Engineer: The surface this nanobody covers on the glycine cleavage system H protein is made of helices, strands and the loops beside them.

The target sequence is: MSLPESFSYSEDHEWIDAIADSAAGATVKVGITSVATDRLGEVVFAELPQVGDSVEAGETCGEVESTKSVSDLYSPVTGTVTAVNDAVHDDYSIINNDPFGDGWLFEVEVESVGKLLTADEYAEANGV

The starting nanobody is: QVQLQESGGGLVQAGGSLRLSCAASGSRHPMDEMGWYRQAPGKQRELVAVISSGGTNYADSVKGRFTISRDNAKNTVYLQMDSLRPEDTAVYYCNAIDAKKFLAEYWGQGTQVTVSS

Backbone model:
Amino acid sequence: MSLPESFSYSEDHEWIDAIADSAAGATVKVGITSVATDRLGEVVFAELPQVGDSVEAGETCGEVESTKSVSDLYSPVTGTVTAVNDAVHDDYSIINNDPFGDGWLFEVEVESVGKLLTADEYAEANGV
Amino acid sequence: QVQLQESGGGLVQAGGSLRLSCAASGSRHPMDEMGWYRQAPGKQRELVAVISSGGTNYADSVKGRFTISRDNAKNTVYLQMDSLRPEDTAVYYCNAIDAKKFLAEYWGQGTQVTVSS
Repeated sequence: MSLPESFSYSEDHEWIDAIADSAAGATVKVGITSVATDRLGEVVFAELPQVGDSVEAGETCGEVESTKSVSDLYSPVTGTVTAVNDAVHDDYSIINNDPFGDGWLFEVEVESVGKLLTADEYAEANGV
Repeated sequence: QVQLQESGGGLVQAGGSLRLSCAASGSRHPMDEMGWYRQAPGKQRELVAVISSGGTNYADSVKGRFTISRDNAKNTVYLQMDSLRPEDTAVYYCNAIDAKKFLAEYWGQGTQVTVSS
């Protein structure tokens, strides 16, 4: 699966479904990239922030567990969580099967963005 | 961005000793696993030693002669190489894995070790 060009990407392998410059004041979805899911393998658990939680760009806000490891989930943005993808808890394999679509993790009403890369920059940094 | 920087390579006579160091910079936490690999000319890169919370592992060819250790506060791994042989001549590469960053893998640029007879 190719990297959506309309998304922005963190060095911590999270994405938002918006261009970084237009994200402040918007509500965005957050997920992890196919680079992350390819390394993790089968996801078996995710601990996500709750609706109403504050998240801060570059700080831990949850975790993703696979058969291989437990990885920290960092927020790519600062803001307030407005939704969590309940379908993930019904079937964690959505994260593996559609990381940029149905595998989204939570939504944030964005105050500010962290350090984000374009799809081309992220692809170059990760050899994809 | 995580970067690995090796040091301590050089020229040594057979039977001698060297100590390699590799510091990981740009990480917010210690790496889950760190290790050393080596590549001699015309050969594939091979594992030398690895250290994690689960312990250490060594290639058979270096057991009893090489010792891997780490300093988590400095995010640094060391390789003490004793009783060096000409066949230990290779470029030695530092490797690190960050399980907390989706098993991200990092490599250093390598440091040359040359063991003369």

Numbering runs sequentially along each chain, with no antibody scheme. How do the two meet?

Analyst: Mostly through the binder's CDR3. Its Phe102 sits in a pocket lined by the target's His13, Ile32, Ala36, Leu40 and Ser71. Its Lys101, and Arg28 from CDR1, form salt bridges with the target's Asp12. All structures and outcomes here are computed, with each swap's effect inferred from a model's rating of the interface, not measured.

Engineer: What does the binder's Leu103→Val do?

Analyst: That mutant is less likely to bind, by the model. Leucine lies against the target's Arg39, Lys68 and Ser69, whereas with valine the binder cannot be placed reliably. The shorter side chain, branched near the backbone, may not reach that patch. The starting sequence remains the working design.

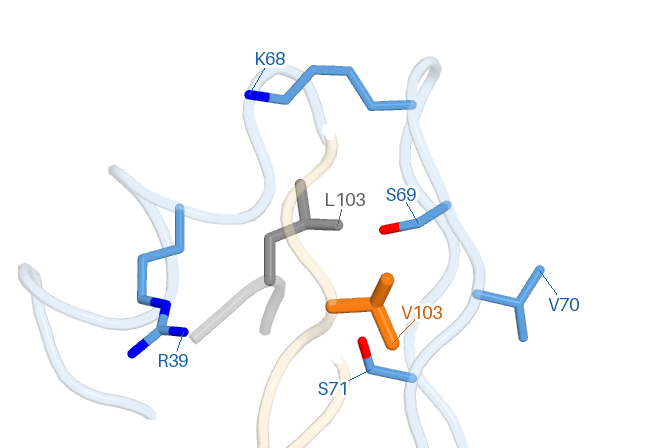
Leu103→Val near the target's Arg39, Lys68 and Ser69, with the old side chain gray, the new one orange and target residues blue. Here and below, any dashes link polar atoms that lie close in one sampled model; the text follows the consensus of the predictions, so the two can differ.

Engineer: And Ala99→Lys, also in CDR3?

Analyst: Expected binding is about the same, so alanine stays. Both residues hydrogen-bond to the target's Ser71 through their backbone, and the lysine side chain finds no partner.

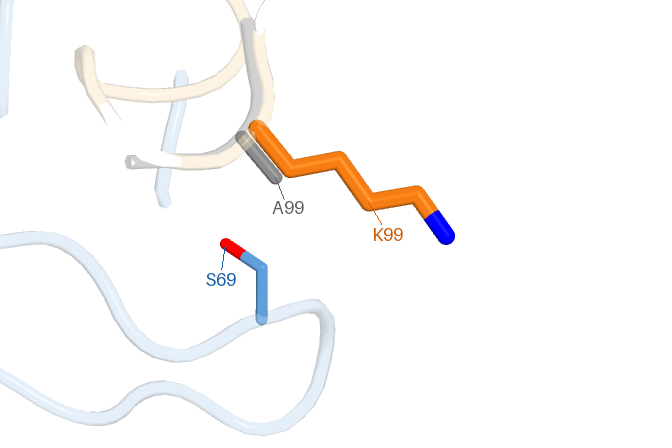
Ala99→Lys, shown with the target's Ser69.

Engineer: What about Arg28→Asn in CDR1?

Analyst: The model sees no real difference in the likelihood of binding. Besides pairing with the target's Asp12, arginine hydrogen-bonds to the backbone of Gly58 and rests on Tyr74. Asparagine keeps none of this, but the binder's Lys101 now touches Tyr74, which may compensate. Arginine stays.

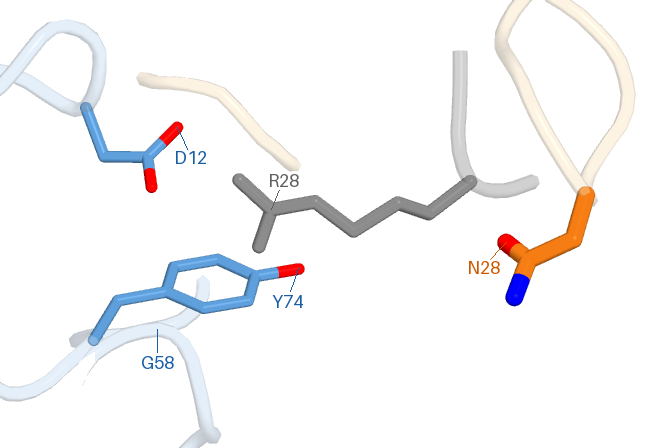
Arg28→Asn beside the target's Asp12, Gly58 and Tyr74.

Engineer: Suppose the charge is reversed, with Arg28→Asp?

Analyst: This mutant is expected to bind about as well as the working design, and is not kept. Aspartate makes no lasting contact, and the binder's Lys101 again meets the target's Tyr74. The short acid probably stays too far from the target's Asp12 for repulsion to matter.

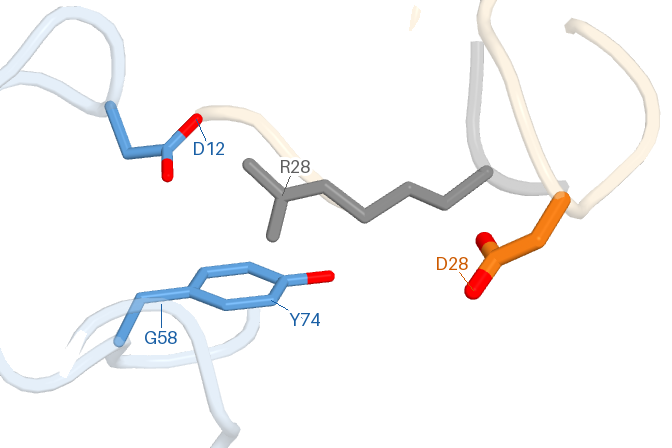
Arg28→Asp with the target's Asp12, Gly58 and Tyr74.

Engineer: How do Arg28→Tyr, Phe102→Tyr and Leu103→Arg fare together?

Analyst: They leave the predicted chance of binding about level, so none is adopted. Tyr28 loses the arginine's contacts. Tyr102 keeps the pocket, adds contact with the target's Asp12 and Val64, and hydrogen-bonds to Glu14. Arg103 still lies along the target's Arg39 and Lys68, but loses Ser69 and brings a positive charge close to that of Lys68. Gains and losses may cancel, though this mutant cannot separate them.

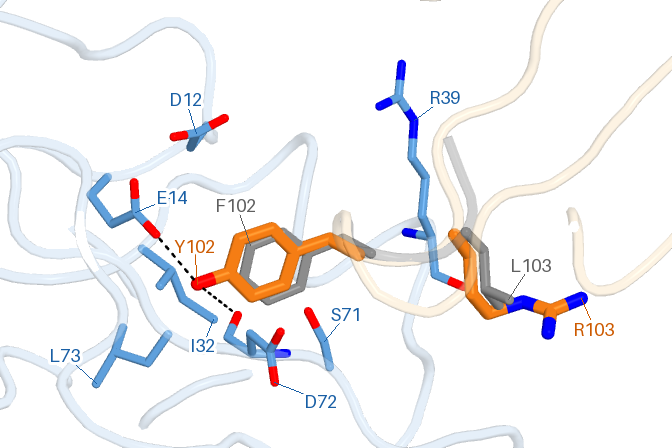
Phe102→Tyr and Leu103→Arg among target residues including Asp12, Glu14, Arg39 and Ser71.

Engineer: What happens with Arg28→Ser?

Analyst: It is neither more nor less likely to bind, by the model, and the working design stands. Serine has no stable partner, and the binder's Lys101 picks up the target's Tyr74 once more. Arg28 looks well connected, yet its contacts appear dispensable here.

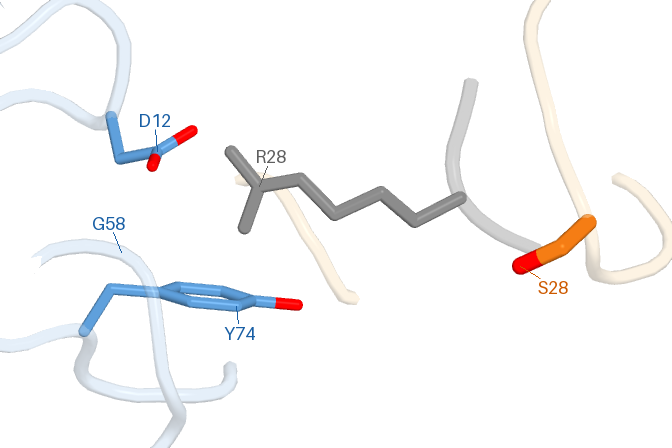
Arg28→Ser near the target's Asp12, Gly58 and Tyr74.

Engineer: And Arg28→Thr with Lys101→Arg and Leu103→Asp?

Analyst: A weaker binder is expected, so all three are dropped. The model finds no dependable arrangement, leaving no new contacts to read. I suspect Asp103, since shortening that side chain has already hurt while position 28 has been tolerant. An acid might seem to suit the target's Arg39 and Lys68, but burying a charge is costly. Arg101 could also contribute.

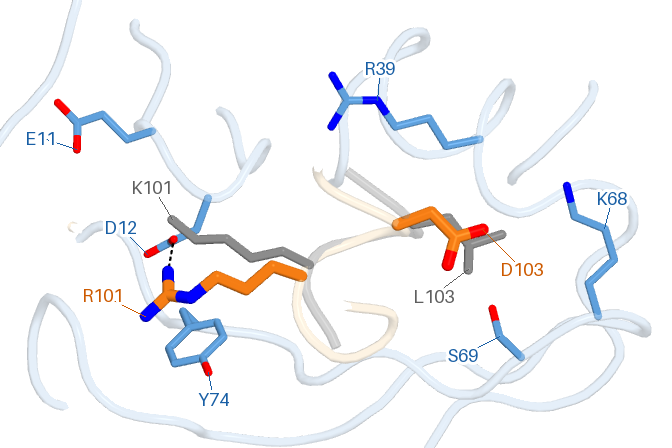
Lys101→Arg and Leu103→Asp with the target's Asp12, Arg39, Lys68 and Tyr74.

Engineer: What comes of Ala104→Met in CDR3?

Analyst: This mutant is more likely to bind, by the model, and becomes the working design. Alanine only grazes the target's Arg39, while methionine reaches His13, Val35 and Arg39. Its flexible, nonpolar chain plausibly covers surface that alanine leaves bare. Other contacts appear too: the binder's Glu105 forms a salt bridge with Arg39, and the backbones of its Leu103 and Gln1 hydrogen-bond to the target's Arg39 and Glu11, respectively.

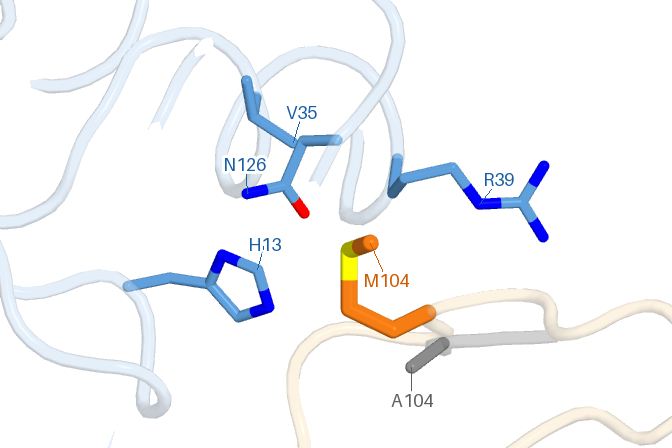
Ala104→Met beside the target's His13, Val35, Arg39 and Asn126.

Engineer: With Met104 in place, what does Phe102→Tyr do alone?

Analyst: It gives what is expected to be a stronger binder, and joins the working design. The ring keeps its pocket contacts and the backbone keeps its hydrogen bond to the target's Ser71. Tyrosine also touches the target's Val64 and hydrogen-bonds to Glu14. The pocket thus seems to offer a polar partner for a hydroxyl at the ring's tip.

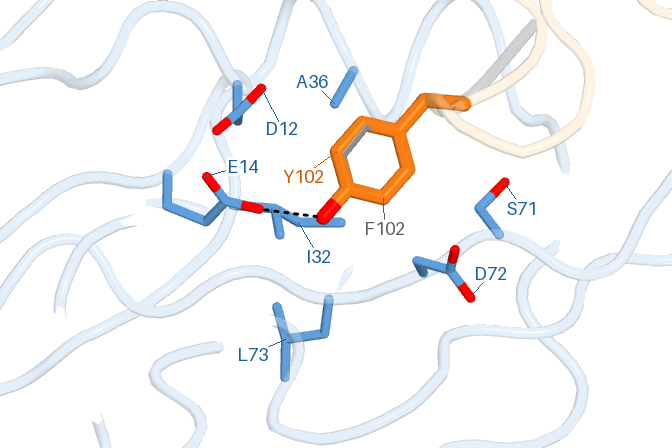
Phe102→Tyr among the target's Glu14, Ile32, Ala36 and Ser71.

Engineer: What about Ala99→Glu, Tyr102→Phe and Leu103→Ala together?

Analyst: By the model, binding becomes far less likely, and the set is discarded. Glu99 retains the backbone bond to the target's Ser71. Phe102 gives up Glu14 and Val64, undoing the previous gain. Ala103 keeps the backbone bond to the target's Arg39 but loses Lys68 and Ser69. The losses at 102 and 103 probably add up, though each swap's share is unknown.

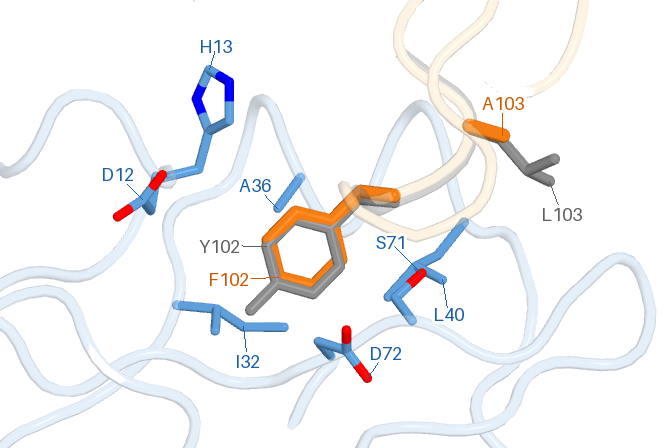
Tyr102→Phe and Leu103→Ala with the target's His13, Ile32, Leu40 and Ser71.

Engineer: How about Ser52→Asp in CDR2, with Lys100→Arg and Lys101→Leu in CDR3?

Analyst: The mutant is expected to bind more strongly, and all three enter the working design. Position 52 has no lasting target contact before or after. Arg100 keeps the backbone-to-backbone hydrogen bond with the target's Asp72 and adds a salt bridge to it. Leu101 gives up the salt bridge to the target's Asp12, still touches Asp12 and His13, and adds Tyr74. Either the new charge pair or the nonpolar contact could help, but no swap is isolated.

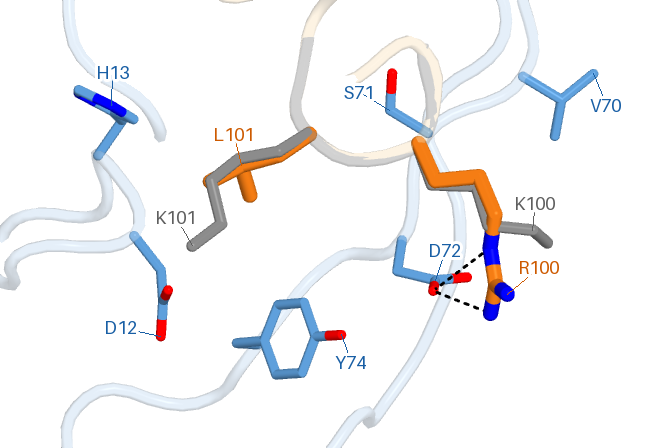
Lys100→Arg and Lys101→Leu near the target's Asp12, His13, Asp72 and Tyr74.

Engineer: What does Met104→Tyr give?

Analyst: A much weaker binder is expected, so methionine stays. Tyrosine still meets the target's His13 and Val35 and gains a hydrogen bond to Asn126, but loses Arg39. A rigid ring may fit this spot less well than a chain that can bend, and the new bond does not appear to make up for it.

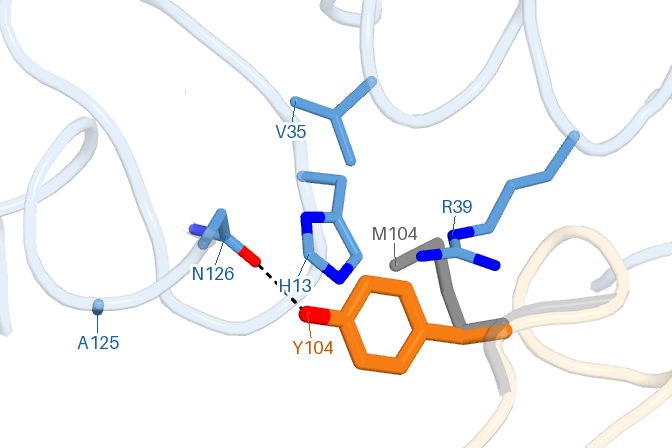
Met104→Tyr with the target's His13, Val35, Arg39 and Asn126.

Engineer: And Tyr102→Ile?

Analyst: That mutant is far less likely to bind, by the model, and is set aside. Tyrosine fills the pocket and reaches the target's Glu14, whereas isoleucine yields no trustworthy complex. Being hydrophobic is apparently not enough, and the pocket probably needs a ring's length and flat shape.

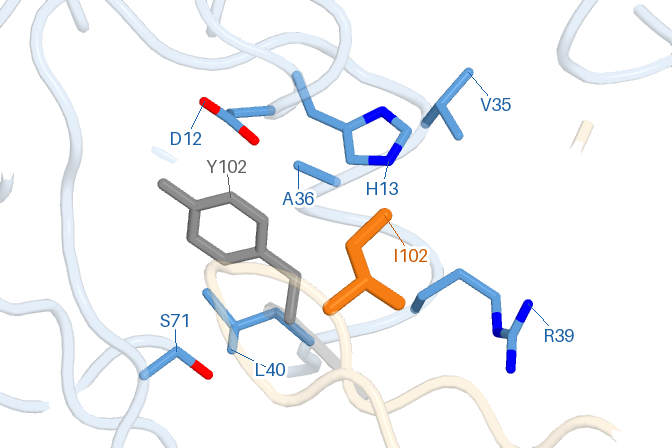
Tyr102→Ile near the target's His13, Ala36, Leu40 and Ser71.

Engineer: What follows from Arg28→Trp, Leu103→Gln and Met104→Leu?

Analyst: Expected binding is much weaker, and the working design is unchanged. The model cannot settle on a placement, so nothing can be said of new contacts. Glutamine makes position 103 polar, leucine puts a branch where methionine lies against the target's His13, Val35 and Arg39, and tryptophan adds bulk at 28. Any of these might be responsible.

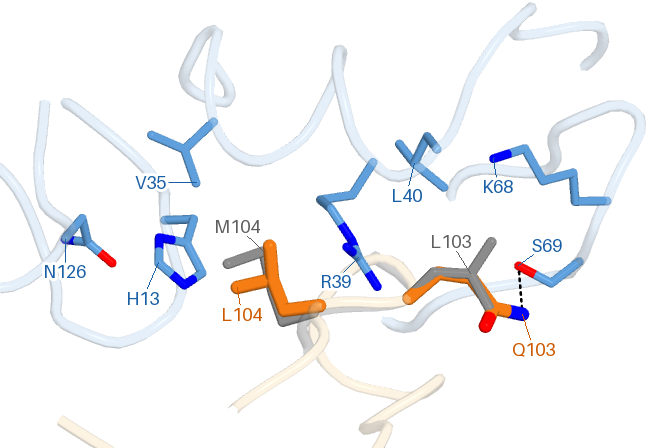
Leu103→Gln and Met104→Leu with the target's His13, Val35, Arg39 and Lys68.

Engineer: What about Tyr102→Ala?

Analyst: The predicted likelihood of binding falls sharply, so tyrosine remains. Again there is no reliable complex. A methyl group would leave the pocket largely empty and the target's Glu14 without this partner, which supports reading the ring as the anchor.

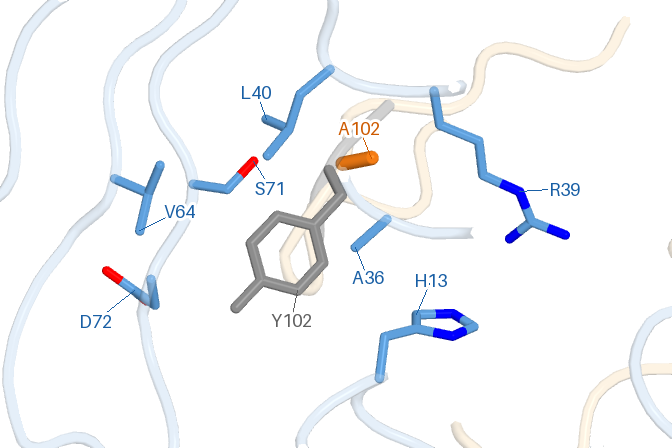
Tyr102→Ala among the target's His13, Ala36, Leu40 and Val64.

Engineer: And Leu101→Gly?

Analyst: It is about as likely to bind, by the model, and leucine is retained. Glycine loses the contacts with the target's Asp12, His13 and Tyr74, and only brushes Ser71. The contacts don't explain why this costs so little. The result does suggest that the leucine side chain is not what drove the earlier three-swap gain.

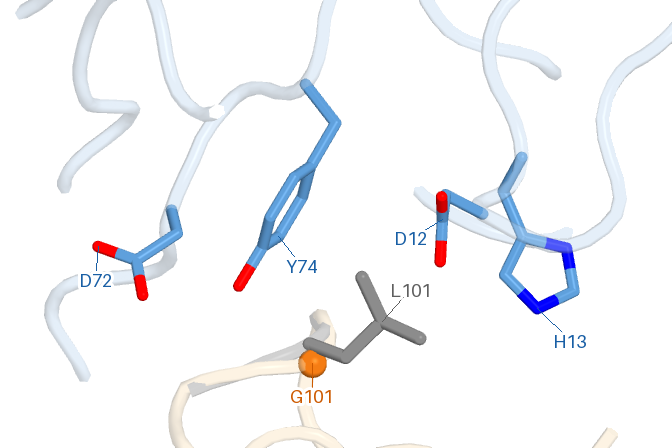
Leu101→Gly beside the target's Asp12, His13 and Tyr74.

Engineer: What does Ala99→Phe do?

Analyst: Expected strength hardly moves, so alanine stays. The backbone still hydrogen-bonds to the target's Ser71 and now also to Ser69, but the ring finds nothing to rest on. As with lysine, this position seems to work through its main chain.

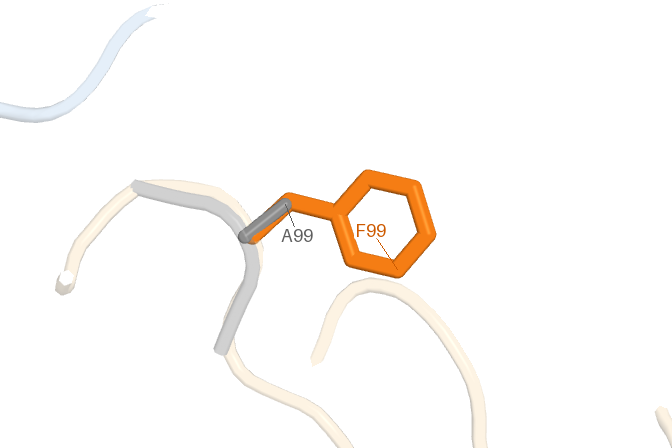
Ala99→Phe, with no target residue close enough to be drawn.

Engineer: Which design comes out best overall?

Analyst: The one carrying Ser52→Asp, Lys100→Arg, Lys101→Leu, Phe102→Tyr and Ala104→Met. It is far more likely to bind than the start, by the model, although confidence in its interface is only moderate.

Its sequence is: QVQLQESGGGLVQAGGSLRLSCAASGSRHPMDEMGWYRQAPGKQRELVAVIDSGGTNYADSVKGRFTISRDNAKNTVYLQMDSLRPEDTAVYYCNAIDARLYLMEYWGQGTQVTVSS

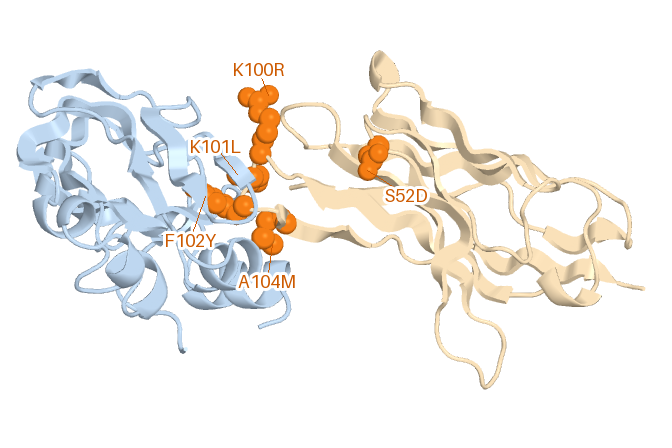
The whole final complex, with the target pale blue, the binder pale orange and side chains that differ from the start as orange spheres.

Engineer: So what does this target want from a binder?

Analyst: The predictions favor a CDR3 anchored by an aromatic ring at 102, preferably tyrosine, which fills the pocket around the target's Ile32, Ala36 and Leu40 and reaches Glu14. They favor leucine at 103 against the target's Lys68 and Ser69, and flexible methionine at 104 across His13, Val35 and Arg39, with the binder's Glu105 pairing with Arg39. Backbone hydrogen bonds hold the loop to the target's Ser71 and Asp72. Arginine at 100 is a reasonable partner for Asp72, though its benefit is never isolated.

The binder's positions 28, 99 and 101 tolerate each single swap tried. The predictions argue against small or branched aliphatic residues at 102, shorter side chains at 103 and tyrosine at 104.